Researcher: A helix running into a loop offers a binder little depth: small side chains, exposed backbone and scattered charges. How does a nanobody grip such a site on this arsenate reductase family protein from Halarcobacter?

Target: MFYVKKSVTFYEKPGCAGNKKQKEVLSANGVDFEVKSMLSTNWDIKTLNSFFQDLSKEQIVNQFAPKIKSGEINIKKLTKEQLVELMIKEPLLIKRPLIQVNDIKICGFDIPKLNKALNLEIDTKKEIGTCQSSDSCTSV

Starting nanobody: EVQLVESGGGLVQAGGSLRLSCAASGSESGLVAIGWYRQAPGKQRVVVASIVSSGSTYYSNSVKGRFTISRDNAKNTVYLQMNSLKPEDTAVYYCWLWLRGNVQYWGQGTQVTVSS

A model of the two together, with the target as the first chain:
Amino acid sequence: MFYVKKSVTFYEKPGCAGNKKQKEVLSANGVDFEVKSMLSTNWDIKTLNSFFQDLSKEQIVNQFAPKIKSGEINIKKLTKEQLVELMIKEPLLIKRPLIQVNDIKICGFDIPKLNKALNLEIDTKKEIGTCQSSDSCTSV
Amino acid sequence: EVQLVESGGGLVQAGGSLRLSCAASGSESGLVAIGWYRQAPGKQRVVVASIVSSGSTYYSNSVKGRFTISRDNAKNTVYLQMNSLKPEDTAVYYCWLWLRGNVQYWGQGTQVTVSS
Repeated sequence: MFYVKKSVTFYEKPGCAGNKKQKEVLSANGVDFEVKSMLSTNWDIKTLNSFFQDLSKEQIVNQFAPKIKSGEINIKKLTKEQLVELMIKEPLLIKRPLIQVNDIKICGFDIPKLNKALNLEIDTKKEIGTCQSSDSCTSV
Repeated sequence: EVQLVESGGGLVQAGGSLRLSCAASGSESGLVAIGWYRQAPGKQRVVVASIVSSGSTYYSNSVKGRFTISRDNAKNTVYLQMNSLKPEDTAVYYCWLWLRGNVQYWGQGTQVTVSS
């Protein structure tokens, strides 16, 4: 009864400073979690869509992904279905982190959803680890 | 094996201050987090403040700006400075230590009572 543990999986990009800060916040709140790489996970459409329920294209994509920043991929020209198909081949397009808490699947470090799923009181007014650039991040 | 010894609780008027101490003894390696939980009557035990292995500190919204957690590594002691205390801070406060391998230790708890 005194343990604050749930089955939690944190899908990260290895080496991401933003993901590191997000993991520290979870640890500080007594959350035990398993870490997996988004880049080495065998994603399929069904699994990704389970994280993306009721979300728009803009809410599921990493806008800082190299191919989006270069203009090589223009999400305005894609359906959500087409974007998810691309994410399977190019996981850097996925907004990170993806977090699973038991059967609850969360896209991004969504503090209100995390607080509800884990019975936590993480500050909802503070941005935590929101930089998802593959190059560099200069803030929290 | 680690033992946690808490001190500093008591009765205080609203607006007052208290300082809690938790001395950790024994062998410990692989620190994940150390800090304080509290349990108000009829409520779940919840995190108040903690320090993670990197040294970063974290606070619940209800205590941010009023409480300060700190650690004296030489004494292996963690402190909770509680300022501007409110009646809703009344609870049993527990020292908490979390080590790698999901090994957790808890103190016996110290009562803090804030009168109006």

Modeller: Numbering is sequential along each chain. The nanobody's CDR2 meets the target helix around Glu24 to Ala28, while CDR3 covers the following loop, Gly30 to Asp32. Every structure and outcome here is a prediction, with no measured affinity behind it.

Researcher: Mutations are always in the binder, and the residues they contact are the target's. Take Ala33→Leu + Ser50→Phe + Tyr58→Phe + Asn102→Val. Ser50 hydrogen-bonds to Ala28's backbone and Tyr58 to Glu24; the others make glancing contacts. How does the interaction change?

Modeller: It is predicted to be greatly diminished, with no reliable placement. Both hydrogen-bonding hydroxyls go, and Phe50 may crowd the helix.

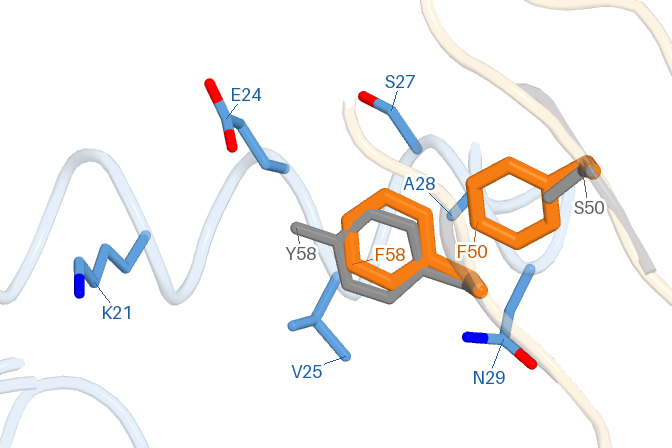
Tyr58→Phe and Ser50→Phe near Glu24 and Ala28, with old side chains gray, new ones orange and target residues blue. Each close-up shows one of several predicted models, with close polar atoms joined by dashes; the discussion ignores those that don't recur across predictions.

Researcher: Back on the starting design, Ala33 brushes Ser27, and Asn102 brushes Lys5 and Asp32. Does Ala33→Thr + Asn102→Asp hurt binding?

Modeller: Yes, badly, in the prediction, and the pose is uncertain. The new carboxylate might repel target Asp32.

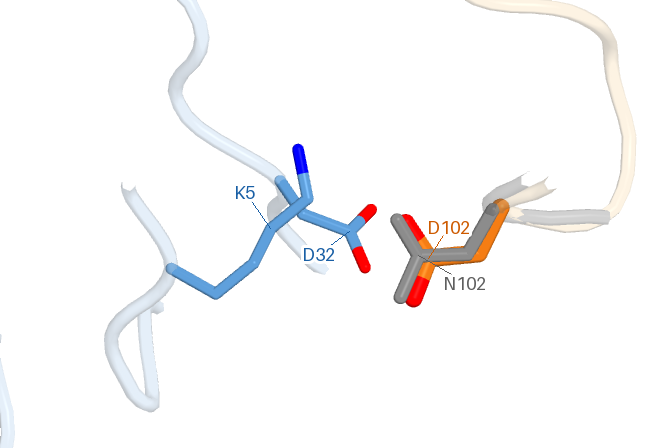
Asn102→Asp beside target Lys5 and Asp32.

Researcher: Binder Val32 grazes Ser27, Val52 rests on Ala28, and Ser54 hydrogen-bonds to Glu24. Does Val32→Phe + Val52→Thr + Ser54→Tyr make a stronger partner?

Modeller: No, a much weaker one is predicted, without a dependable pose. Two added rings may be too bulky against the helix.

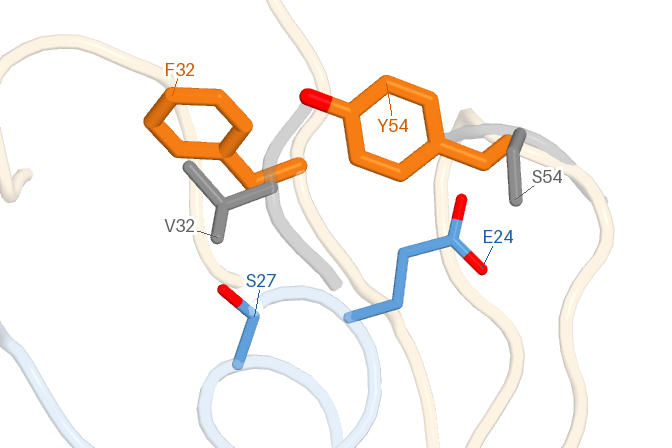
Val32→Phe and Ser54→Tyr near target Glu24 and Ser27.

Researcher: Ser54 and Tyr58 both bond to Glu24, and Asn102 skims Asp32. Up, down or flat after Ser54→His + Tyr58→Leu + Asn102→Asp?

Modeller: Predicted binding is far down, with the docking unresolved. Glu24 loses both hydroxyl partners, a plausible cost.

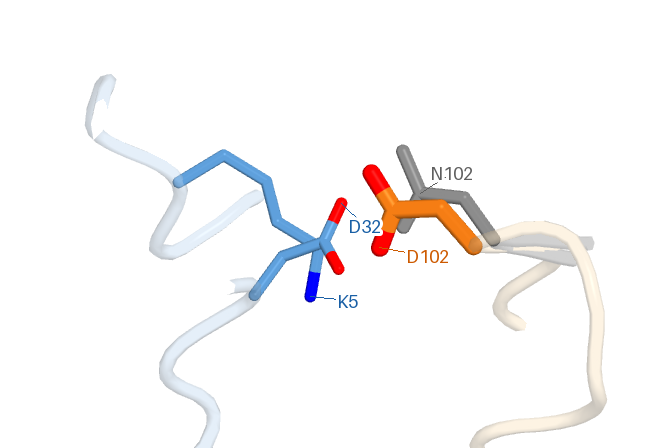
Asn102→Asp with target Lys5 and Asp32.

Researcher: Ala33 lies just against Ser27, and Val52 on Ala28. What happens to affinity with Ala33→Gly + Val52→Ile?

Modeller: Predicted affinity falls steeply, and no pose is convincing. Glycine might loosen CDR1, but the contacts don't explain so large a loss.

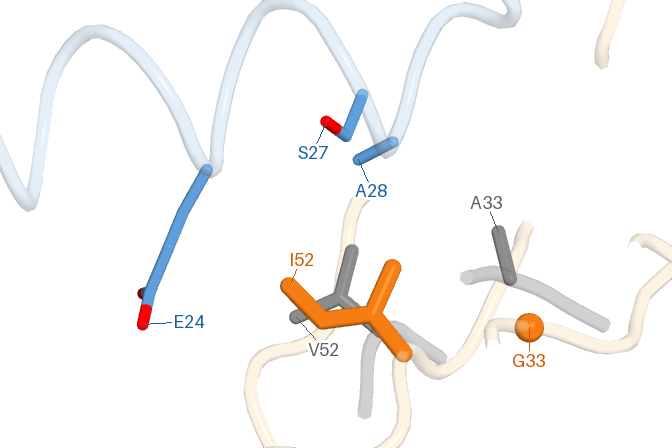
Val52→Ile and Ala33→Gly near target Glu24, Ser27 and Ala28.

Researcher: Ser50 bonds to Ala28, Tyr58 covers Glu24, Val25 and Ala28, and Asn102 grazes Lys5 and Asp32. How does Ser50→Gly + Tyr58→Met + Asn102→Lys alter the interaction?

Modeller: The modelled interaction is much diminished and its geometry unclear. Flexible methionine may replace a flat ring poorly. The starting design remains the best so far.

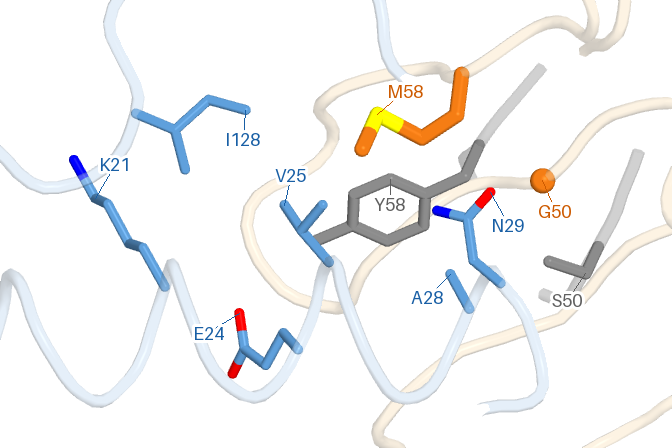
Tyr58→Met and Ser50→Gly around target Glu24, Val25, Ala28 and Asn29.

Researcher: Does Glu28→Leu + Thr57→Pro + Trp98→Phe + Val103→Ile hurt? Only Trp98 has steady contacts, with Ser27, Gly30, Val31 and Asp32.

Modeller: No, it is predicted to help, and all four mutations carry forward. Phe98 keeps the Gly30 to Asp32 contacts, while the other three stay off the target. The pose shifts, bringing binder Val32 onto Ser27, Val52 onto Glu24 and Tyr58 onto Asn29. A smaller ring may let the binder settle closer, though no mutation is tested alone.

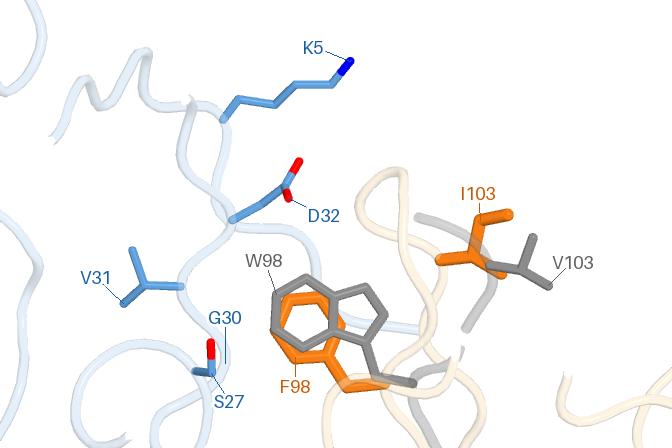
Trp98→Phe and Val103→Ile near target Ser27, Gly30, Val31 and Asp32.

Researcher: Now Val52 meets Glu24, Ser27 and Ala28, Trp96 covers Gly30, and Asn102 meets Asp32. Does Val52→Asn + Trp96→Ser + Asn102→His give a stronger partner than the best design so far?

Modeller: No, a far weaker one is expected, with no trustworthy placement. Glycine leaves backbone exposed for a broad ring to cover, which serine probably cannot do.

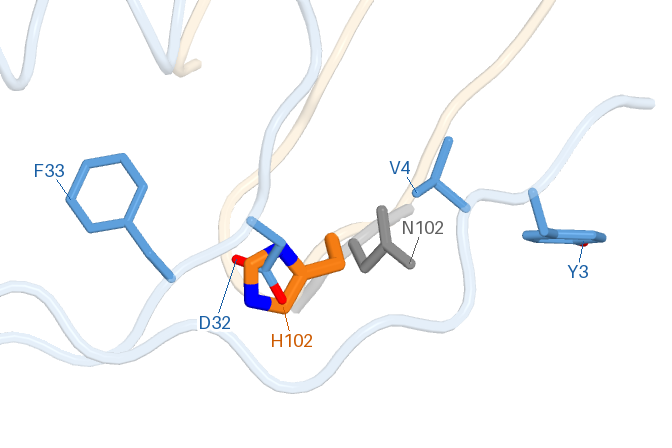
Asn102→His near target Tyr3, Val4, Asp32 and Phe33.

Researcher: Ser54 bonds to Glu24, Phe98 spans Gly30 to Asp32, and Gly101 skims Asp32. Up, down or flat for Ser54→Tyr + Phe98→Asn + Gly101→Met?

Modeller: Sharply down in the prediction, with the pose in doubt. Asparagine likely leaves the loop poorly covered.

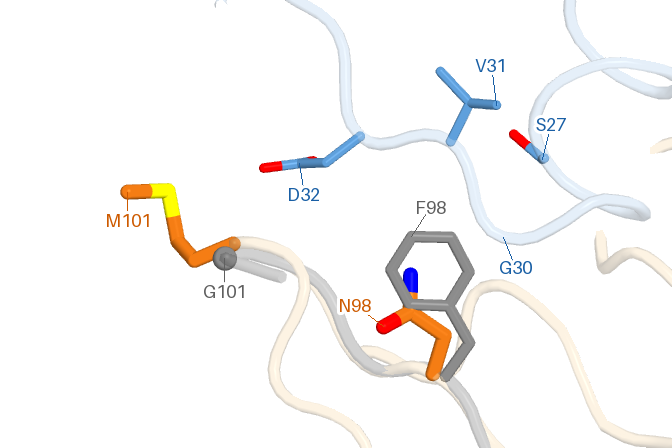
Phe98→Asn and Gly101→Met by target Ser27 and Gly30 to Asp32.

Researcher: What happens to affinity with Val32→Ile + Ser54→Thr + Phe98→Tyr + Asn102→Gln? The old residues contact Ser27, Glu24, the Gly30 loop and Asp32, respectively.

Modeller: Computed affinity falls heavily, and no clear pose emerges. Each mutation is conservative but adds bulk, so the fit may have little slack.

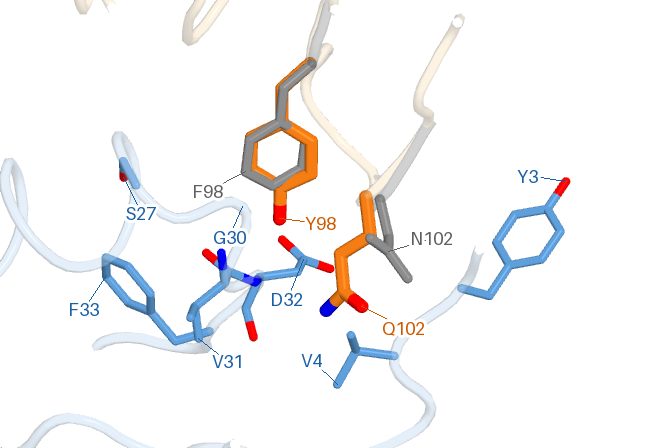
Asn102→Gln and Phe98→Tyr near target Gly30 to Phe33.

Researcher: Val52 sits against Glu24, Ser27 and Ala28, while Gln104 just reaches Phe2 and Gly30. How does Val52→Leu + Gln104→His alter the interaction?

Modeller: It is predicted to be enhanced, making this the best design so far. Leu52 keeps the same neighbours, and His104 lies against Gly30, perhaps because a flat ring suits bare backbone. Binder Gln44 gains a hydrogen bond to Glu121 and Tyr58 one to Asn29, although Ser54 loses its bond to Glu24.

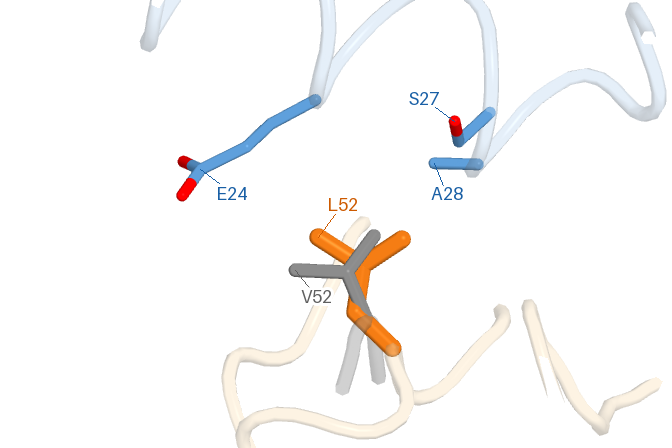
Val52→Leu against target Glu24, Ser27 and Ala28.

Researcher: Ser50 bonds to Ala28's backbone, Leu52 lies along the helix, and Trp96 covers Gly30. Does Ser50→Asn + Leu52→Pro + Trp96→Phe hurt?

Modeller: Yes, severely, by prediction, leaving the binding mode undetermined. Proline may distort CDR2, and phenylalanine offers less surface than tryptophan.

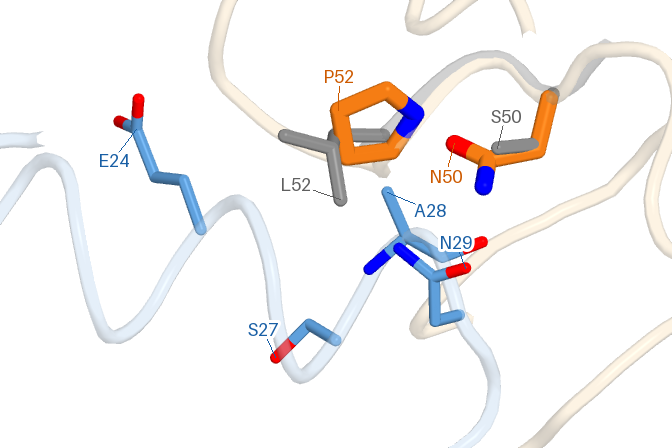
Leu52→Pro and Ser50→Asn near target Glu24, Ser27, Ala28 and Asn29.

Researcher: Ser50 holds Ala28, Phe98 spans Ser27 and the loop, Asn102 meets Asp32, and His104 meets Gly30. Is Ser50→Trp + Phe98→Tyr + Asn102→Tyr + His104→Ile a stronger partner?

Modeller: No, it is predicted to be much weaker and cannot be placed reliably. Tryptophan probably doesn't fit where serine approached the backbone.

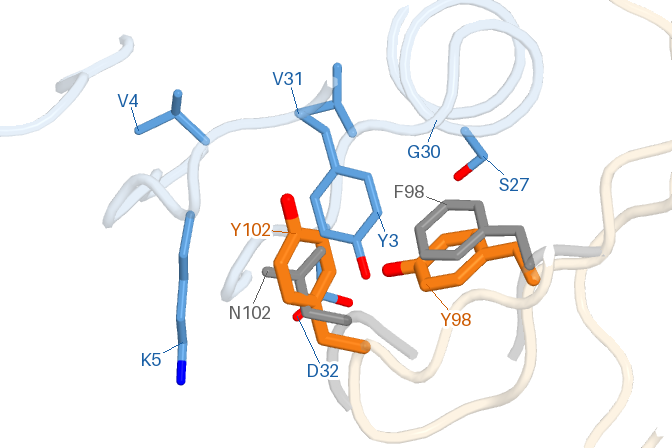
Asn102→Tyr and Phe98→Tyr near target Lys5 and Gly30 to Asp32.

Researcher: Up, down or flat for Ser50→Ala + Leu52→Val + Gly101→Lys? Ser50 bonds to Ala28, Leu52 contacts Glu24, Ser27 and Ala28, and Gly101 brushes Asp32.

Modeller: Predicted binding is up, and these mutations are kept. Ala50 and Trp96 now nestle against Ala28, Val52 contacts Glu24 and Ala28, and Ser54 regains its Glu24 bond. Close nonpolar contact may compensate for the lost serine bond. Lys101 only grazes Asp32, so a salt bridge cannot be credited.

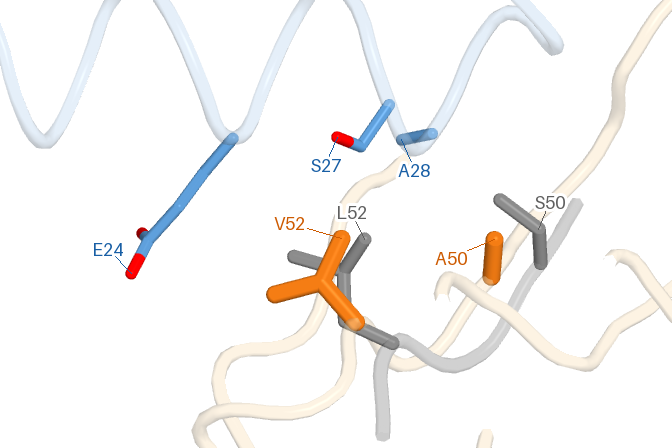
Leu52→Val and Ser50→Ala beside target Glu24, Ser27 and Ala28.

Researcher: Binder Val32 contacts Ser27, Ala33 skims Ser27 and Ala28, Tyr58 bonds to Asn29, and Asn102 meets Asp32. What happens to affinity with Val32→Ala + Ala33→Asn + Tyr58→Phe + Asn102→Gln?

Modeller: Predicted affinity falls a long way. Phe58 still covers Val25 and Ala28 but cannot bond to Asn29. Binder Ala32 and Phe98 lose Ser27, and Ala50 loses Ala28. New hydrogen bonds form, from Gln102 to Lys6's backbone, Tyr37 to Ala28's backbone and Lys101's backbone to Asp32, but apparently cannot offset the looser grip on the helix.

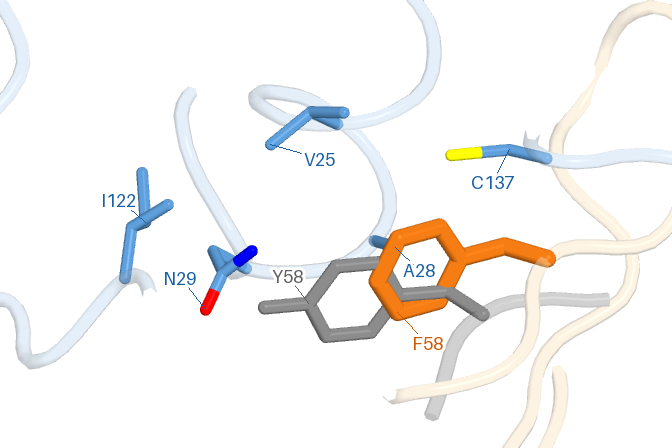
Tyr58→Phe near target Val25, Ala28 and Asn29.

Researcher: How does Val52→Ser + Ser53→Ala + Tyr58→Phe + Ile103→Val alter the interaction? Val52 and Tyr58 flank Ala28, with Tyr58 bonded to Asn29; the others lack steady contacts.

Modeller: It is greatly diminished in the model, with no settled pose. Losing both valine's nonpolar surface and tyrosine's hydroxyl may release the helix.

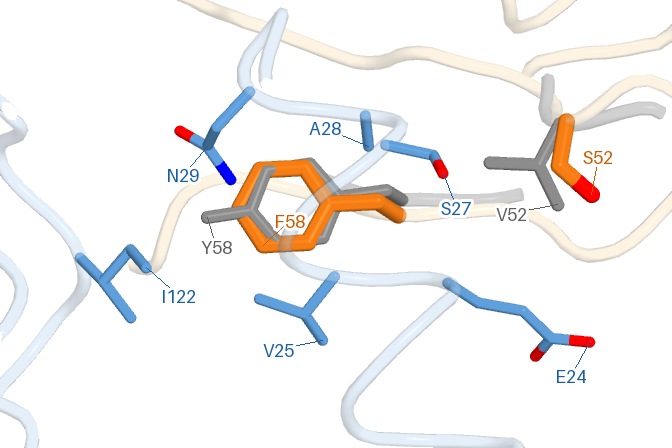
Tyr58→Phe and Val52→Ser around target Glu24, Val25, Ala28 and Asn29.

Researcher: Ala33 grazes Ser27 and Ala28, and Tyr58 contacts Val25, Ala28 and Asn29. Does Ala33→Met + Tyr58→Arg hurt?

Modeller: Yes, a large loss is predicted, and the docking is ambiguous. Charged arginine likely suits Val25 and Ala28 poorly, and methionine may crowd the helix.

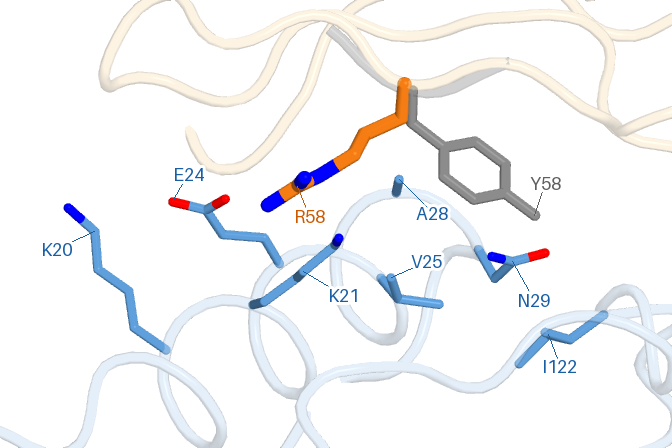
Tyr58→Arg near target Lys21, Glu24, Val25 and Asn29.

Researcher: Val52 touches Glu24 and Ala28, Phe98 spans Ser27 and the loop, and His104 touches Gly30. Does Val52→Thr + Phe98→Arg + His104→Gln give a stronger partner?

Modeller: No, a far weaker one is predicted, without a credible pose. Two rings leave the loop, and any attraction between arginine and target Asp32 seems insufficient.

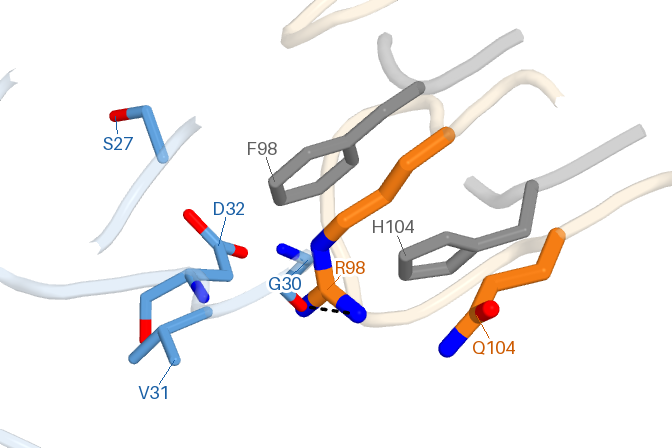
Phe98→Arg and His104→Gln by target Ser27 and Gly30 to Asp32.

Researcher: Which design is best overall?

Modeller: The one carrying Glu28→Leu + Ser50→Ala + Thr57→Pro + Trp98→Phe + Gly101→Lys + Val103→Ile + Gln104→His. It is predicted to bind far better than the start, with a confidently modelled interface.

Final nanobody: EVQLVESGGGLVQAGGSLRLSCAASGSLSGLVAIGWYRQAPGKQRVVVAAIVSSGSPYYSNSVKGRFTISRDNAKNTVYLQMNSLKPEDTAVYYCWLFLRKNIHYWGQGTQVTVSS

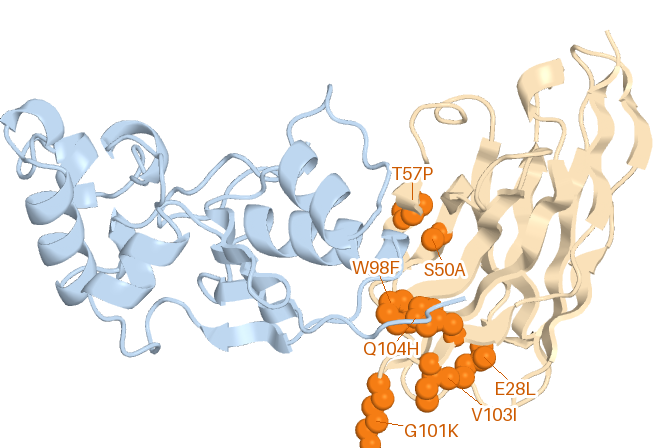
The final complex, with the target pale blue, the binder pale orange and side chains differing from the start as orange spheres.

Researcher: What does this target want from a binder?

Modeller: Against its helix, the predictions favor compact nonpolar side chains: binder Val32 on Ser27, Ala50 on Ala28, and valine or leucine at 52. They favor hydroxyls alongside, with Ser54 bonding to Glu24 and Tyr58 to Asn29 while its ring covers Val25 and Ala28. Over the target's Gly30 loop they favor flat rings, Trp96, Phe98 and His104, with Asn102 against Asp32.

They disfavor bulk at binder positions 50 and 54, polar residues at 52, loss of the rings, and replacing Ala33, Tyr58 or Asn102. Because mutations always came in groups, these preferences are inferences rather than isolated effects.